Designing a small binder for RPB4

A tyrosine sits on one helix of RPB4, a subunit of RNA polymerase II, its broad ring offering a surface for greasy side chains. In the starting design, the second and third helices of a 70-residue minibinder met around it. All the structures and binding effects here are predictions, never measured, and they could be mistaken.

The target sequence was: MIFLVEFENSETLLNSEVHMLLEHRKQQNESAEEEQELSEVFMKTLNYTSRFSRFKNRETIASVRSLLLQKKFHRFELACLANLCPETADEGKALIPSLEGRFEEEELQQILDAIQTKRSFQ

The starting binder was: SRKKKFNLAAKFVKEEIKSSDPRSLRKVLAAGTPFITIIAFILLNGDDDDDDLDFDAFDQFFDYVEKYNQ

That ring was the target's Tyr48, surrounded by binder Leu29, Ile36, Phe61, Phe62 and Val65. A script made each design by putting two substitutions into the binder. Each was compared with the parent, the best design so far, and its substitutions were carried forward only if it improved on that parent.

Phenylalanine 58 to isoleucine with asparagine 69 to serine was worth a look, because it improved predicted binding. The smaller Ile58 kept the target's Val41 but let go of Lys44, while binder Phe62 reached target Thr45. Ser69 traded contact with target Phe52 for a hydrogen bond to Arg51. Either change could have helped, and this design became the parent.

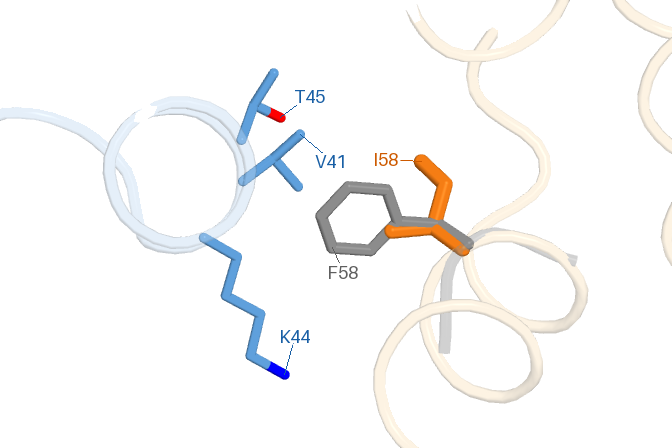
Phenylalanine 58 to isoleucine near target Val41, Lys44 and Thr45, with the old side chain gray, the new one orange and target residues blue. Here and below, any dashes link polar atoms that lie close in one sampled model; the text goes by what most predictions agree on, which may be fewer bonds.

In terms of predicted binding, alanine 31 to isoleucine with proline 34 to leucine was neither a gain nor a loss. Both positions left the target's Phe3, with Ile31 moving to Ile2 and Leu34 adding Phe76 while keeping Phe7. The larger side chains seemed just to exchange hydrophobic partners.

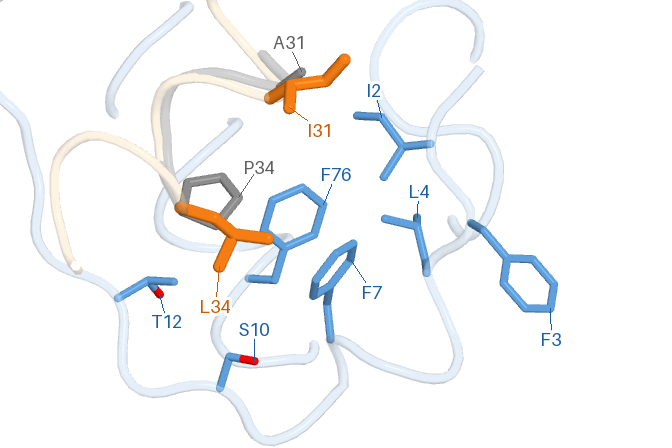
Proline 34 to leucine and alanine 31 to isoleucine, with target Ile2, Phe3, Phe7 and Phe76.

Engineered into the parent, lysine 5 to asparagine and leucine 44 to tyrosine preserved modelled binding. Position 5 swapped a hydrogen bond to target Ser10 for contact with Phe7. Tyr44 stayed against target Leu21 and Arg25, but lost Leu22 and the backbone hydrogen bond to Arg25.

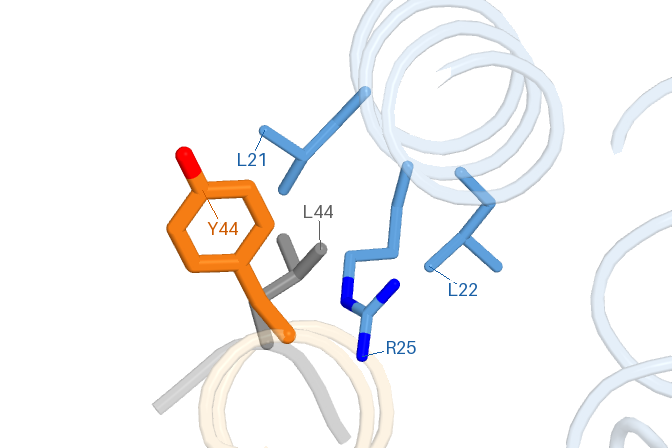
Leucine 44 to tyrosine beside target Leu21, Leu22 and Arg25.

My read on isoleucine 36 to valine with leucine 43 to phenylalanine was probably no real difference in predicted affinity. Both positions lost the target's Thr45, and Phe43 also lost Leu22. Val36 still met target Val18 and Tyr48, and Phe43 still met Val41 and Phe42, which may have been enough.

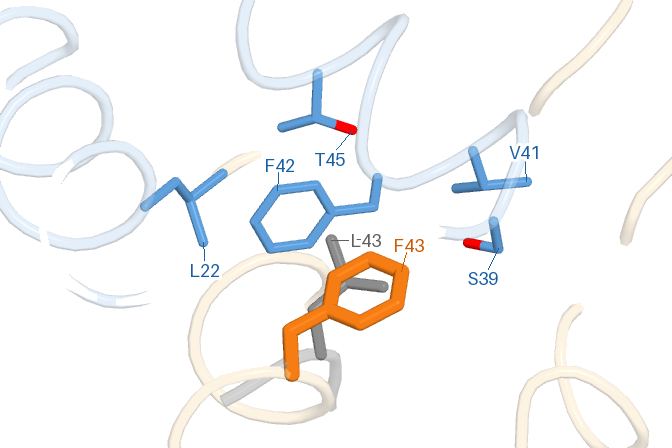
Leucine 43 to phenylalanine among target Leu22, Val41, Phe42 and Thr45.

With lysine 5 to glutamine and leucine 29 to isoleucine, the modelled complex held as before. Gln5, like asparagine, exchanged target Ser10 for Phe7. Ile29, which branches closer to the backbone than leucine, slipped off target Tyr48 but kept Phe52 and Leu84.

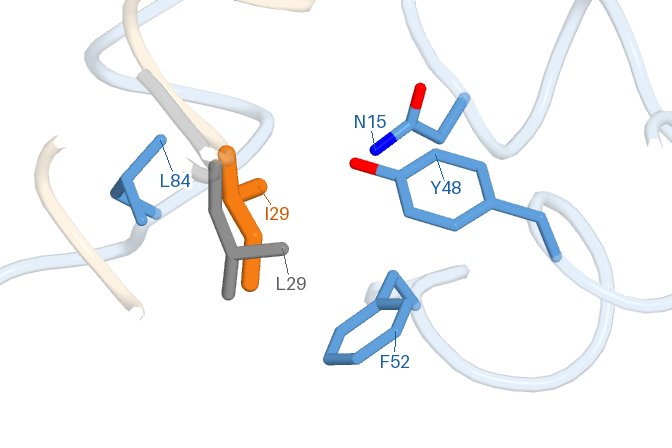
Leucine 29 to isoleucine near target Tyr48, Phe52 and Leu84.

Alanine 9 to phenylalanine with alanine 30 to valine deserved attention, because it impaired predicted binding. Phe9 turned a glancing contact with target Phe7 into a fuller one, and Val30 added Leu95. However, binder Arg26 and Leu29 both came away from target Leu84, and Arg26 lost its hydrogen bond to that backbone. Those losses may have outweighed the gains, though neither substitution could be singled out.

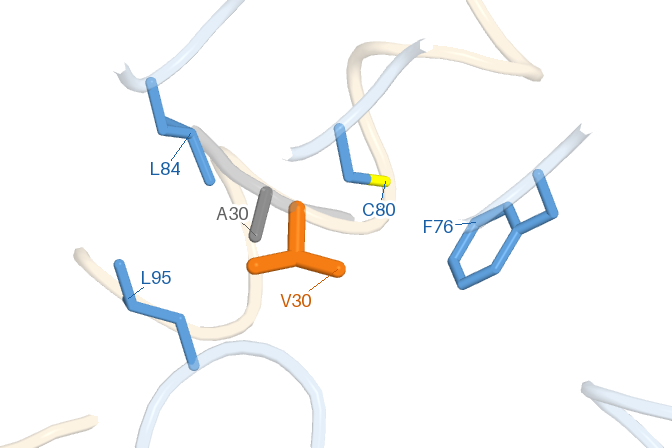
Alanine 30 to valine beside target Leu84 and Leu95.

For predicted binding, alanine 30 to histidine with phenylalanine 61 to leucine was a large step backward. His30 added target Cys80, but binder Arg26 stopped resting against Leu84 and binder Phe55 left Val41. Leu61 still met target Tyr48. A bulky polar ring may have fitted poorly at 30, or the aromatic ring at 61 may have been missed.

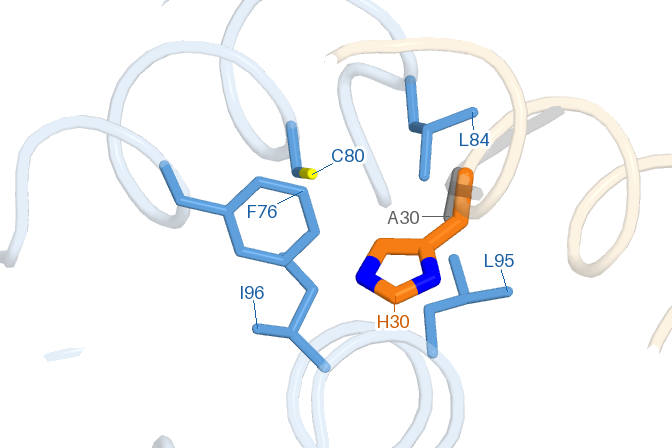
Alanine 30 to histidine near target Cys80, Leu84 and Leu95.

Built into the parent, isoleucine 17 to valine and threonine 37 to serine tightened predicted binding. Position 17, in the first helix, had no lasting target contact before or after. Ser37, like threonine, lay against target Thr12 and Leu13 and hydrogen-bonded to the Leu13 backbone. The contacts did not explain the gain. This design became the parent.

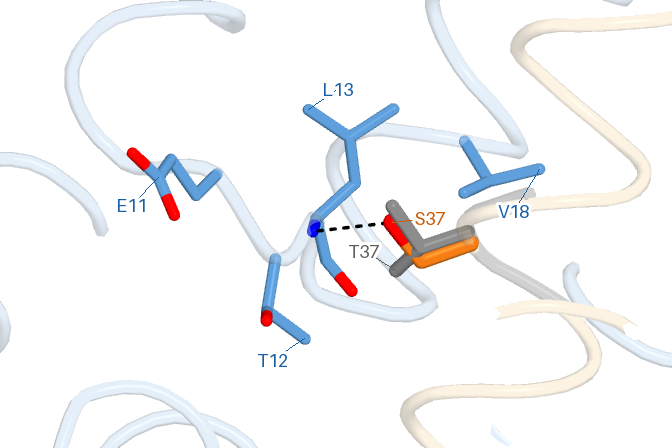
Threonine 37 to serine beside target Thr12 and Leu13.

I read phenylalanine 41 to lysine with aspartate 50 to phenylalanine as probably no change in computed affinity. Lys41 kept target Leu13 and added a hydrogen bond to the Glu11 backbone, as suits a greasy stalk with a polar tip. Phe50 gave a binder loop a new contact with target Ser39, to no evident benefit.

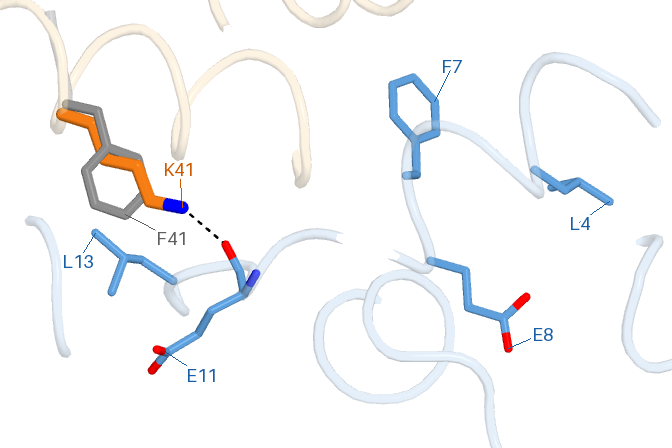
Phenylalanine 41 to lysine near target Glu11 and Leu13.

After lysine 27 to arginine and aspartate 59 to asparagine, the predicted complex was about as strong as before. Arg27 only brushed target Ala94 and Leu95, as lysine had, and Asn59 came just within reach of target Lys44. Both seemed peripheral.

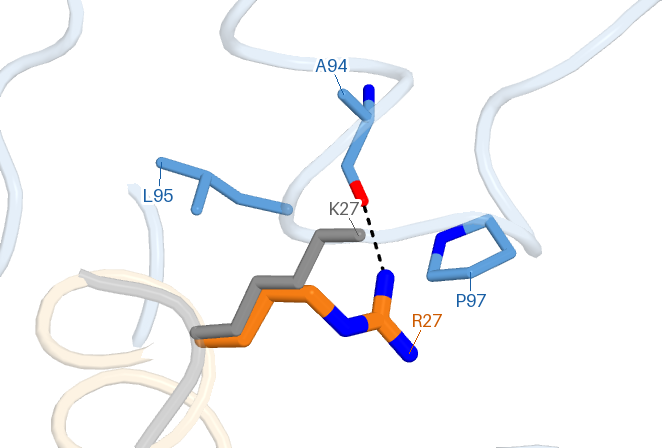
Lysine 27 to arginine near target Ala94 and Leu95.

Glutamate 15 to lysine with phenylalanine 41 to lysine was interesting, because it did not move predicted binding. The charge reversal at 15 lay away from the target. Lys41 again kept target Leu13 and bonded to the Glu11 backbone, suggesting that this position did not need a ring.

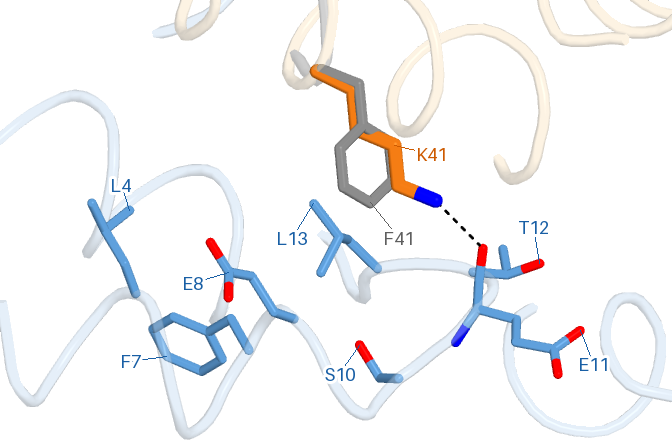
Phenylalanine 41 to lysine with target Glu11, Thr12 and Leu13.

In modelled binding, leucine 25 to phenylalanine with lysine 27 to arginine was a step down from the parent. Phe25 reached target Phe52, where leucine had made no lasting contact, and Arg27 settled against Leu95. These added contacts did not account for the loss. Since Arg27 had been tolerated earlier, Phe25 was the likelier cause.

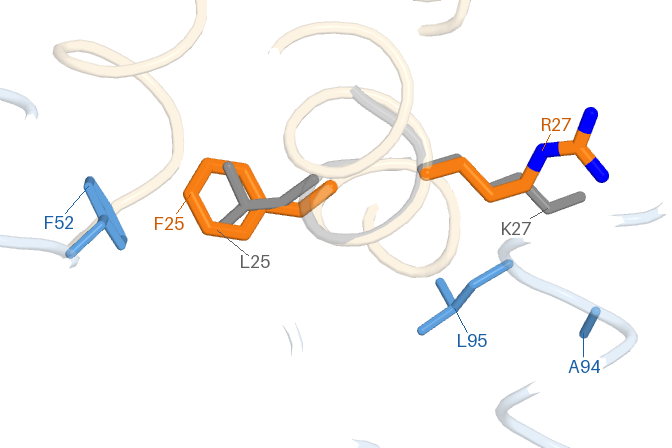
Lysine 27 to arginine and leucine 25 to phenylalanine, with target Phe52, Ala94 and Leu95.

Introduced together, lysine 27 to arginine and aspartate 48 to glutamate maintained predicted binding. Arg27 again skimmed target Ala94 and Leu95, and the longer Glu48 just reached target Ser39. Both kept their original charge, and Arg27 again looked harmless.

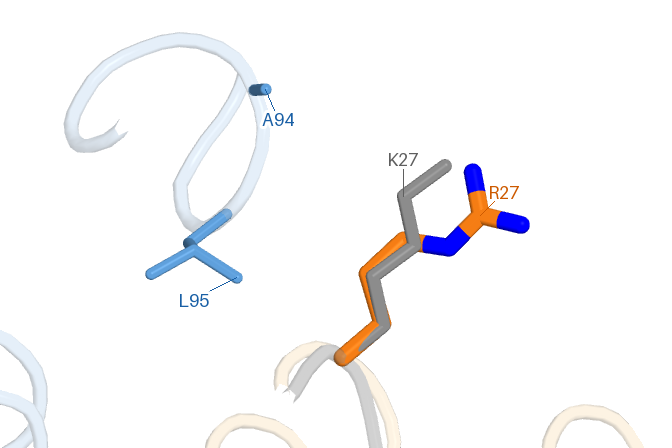
Lysine 27 to arginine alongside target Ala94 and Leu95.

My take on isoleucine 39 to methionine with aspartate 50 to phenylalanine was probably no real shift in expected affinity. Flexible Met39 lay against target Val41 and Thr45, which isoleucine had only grazed, and Phe50 again found target Ser39. More contact here brought no clear reward.

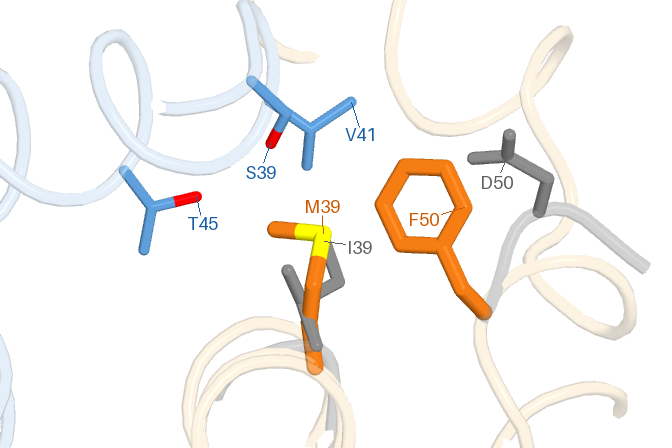
Isoleucine 39 to methionine and aspartate 50 to phenylalanine, with target Ser39, Val41 and Thr45.

Following leucine 29 to glycine and leucine 53 to valine, the complex kept its predicted strength. Gly29 lost target Phe52 and scarcely reached Tyr48 or Leu84, and binder Ala30 left Leu84 too. Val53 gave up a faint contact with target Val41. The contacts did not reveal why so much could go unmissed.

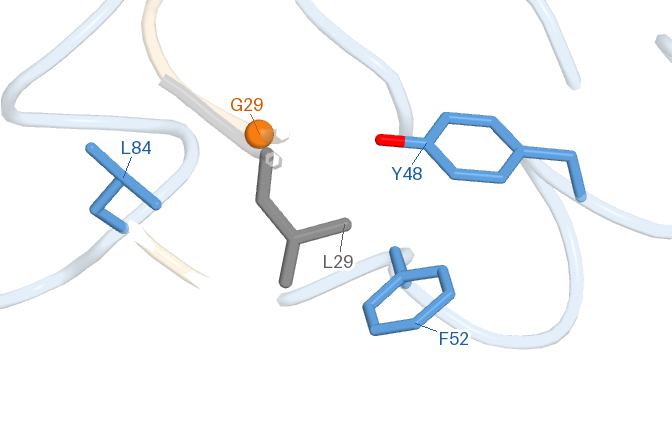
Leucine 29 to glycine facing target Tyr48, Phe52 and Leu84.

Threonine 33 to serine with leucine 44 to glutamine merited a look, because it left computed binding level. Ser33 kept target Ala79 and Cys80 and the hydrogen bond to Asn83, so the methyl group seemed dispensable. Gln44 made less hydrophobic contact but retained target Leu21 and the backbone hydrogen bond to Arg25.

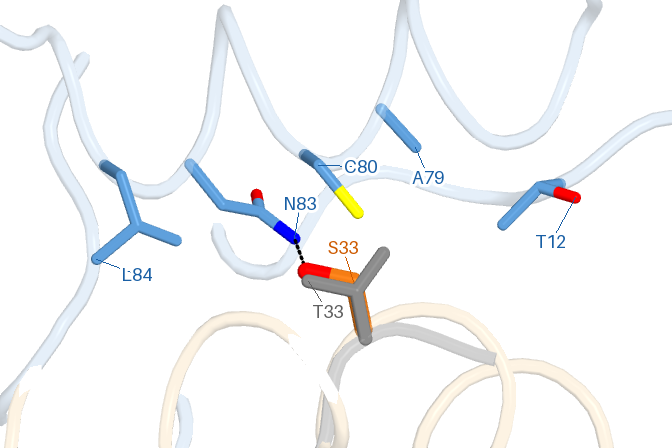
Threonine 33 to serine near target Ala79, Cys80 and Asn83.

As for predicted binding, alanine 30 to valine with phenylalanine 41 to leucine neither gained nor lost ground. Leu41 kept target Leu13. Val30 again added target Leu95, this time without its neighbors losing Leu84, and binder Lys27 bonded to the Leu95 backbone. Valine could apparently fit, which hinted that the earlier loss involved Phe9.

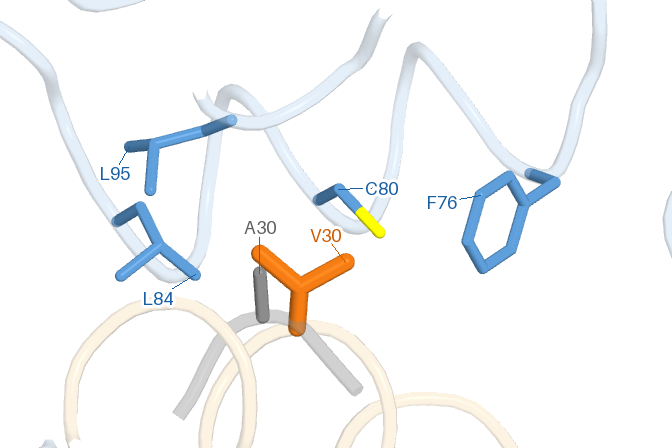
Alanine 30 to valine with target Phe76, Leu84 and Leu95.

Placed in the parent, phenylalanine 62 to glutamate and valine 65 to tyrosine greatly loosened predicted binding. Phe62 had covered target Lys44 and Tyr48, whereas Glu62 made no lasting contact. Tyr65 kept target Phe52 and gained a hydrogen bond to Arg51, but also left Tyr48, and binder Arg26 and Ala30 lost packing with Leu84. A new salt bridge from binder Asp59 to target Lys44 did not make up for this. Uncovering Tyr48 was a plausible cause, though the blame could not be divided.

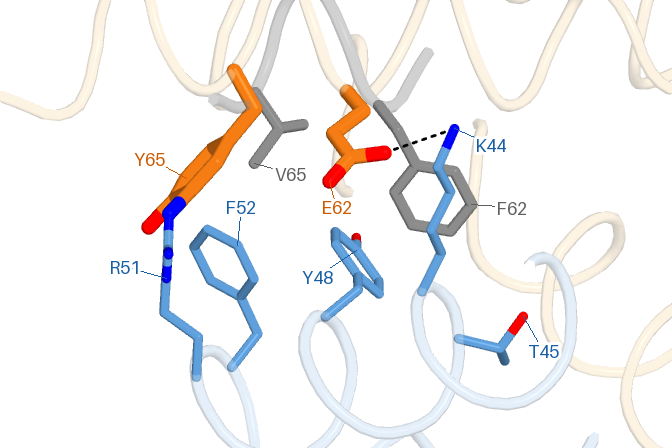
Valine 65 to tyrosine and phenylalanine 62 to glutamate, with target Lys44, Tyr48, Arg51 and Phe52.

My verdict on isoleucine 39 to glutamine with phenylalanine 41 to glutamine was probably no real difference in predicted affinity. Gln39 firmed up contact with target Val41 and hydrogen-bonded to Thr45, while Gln41 only skimmed Glu11 and Leu13. Both positions appeared to accept polar side chains.

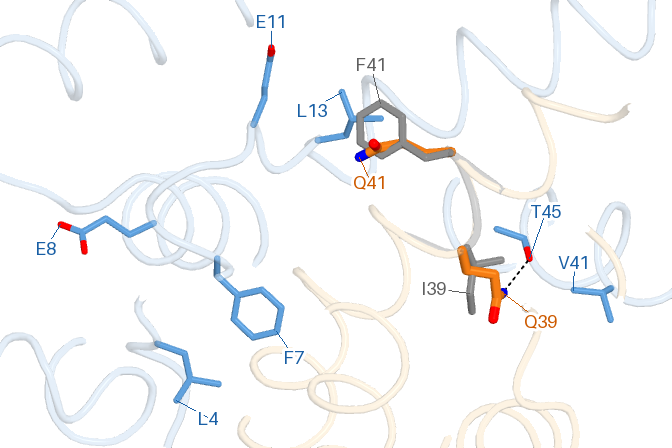
Phenylalanine 41 to glutamine and isoleucine 39 to glutamine, with target Glu11, Leu13, Val41 and Thr45.

The best design overall carried Val17, Ser37, Ile58 and Ser69. It was predicted to bind far better than the start, with a confidently modelled interface.

Its sequence was: SRKKKFNLAAKFVKEEVKSSDPRSLRKVLAAGTPFISIIAFILLNGDDDDDDLDFDAIDQFFDYVEKYSQ

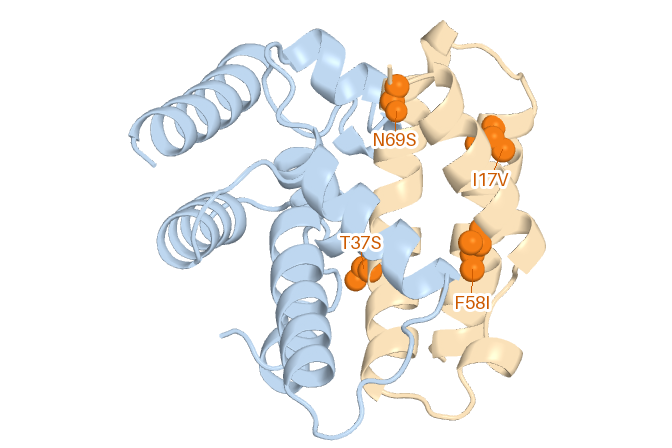
The final complex, with the target pale blue, the binder pale orange and side chains that differ from the start as orange spheres.

The predictions favored hydrophobic cover for the target's Tyr48 and Phe52, supplied by binder Ile36, Phe61, Phe62 and Val65, with a seemingly dispensable contribution from Leu29. Binder Leu43, Phe55 and Ile58 met target Val41, and Leu44 met Leu21 and Leu22. Around target Leu84, the favored arrangement had a small side chain at binder position 30 and Arg26 bonding to the Leu84 backbone and pairing with Glu91. Small hydroxyl side chains suited binder positions 33, 37 and 69, reaching target Asn83, the Leu13 backbone and Arg51 respectively, while positions 39 and 41 were permissive.

With the caveat that every substitution came paired, the predictions argued against glutamate at binder position 62 with tyrosine at 65, histidine at 30 with leucine at 61, and probably phenylalanine at 9 or 25. Extra contacts at the edges seldom paid, and the largest predicted losses came when the third helix's cover over the target's Tyr48 was altered and packing around Leu84 slipped as well.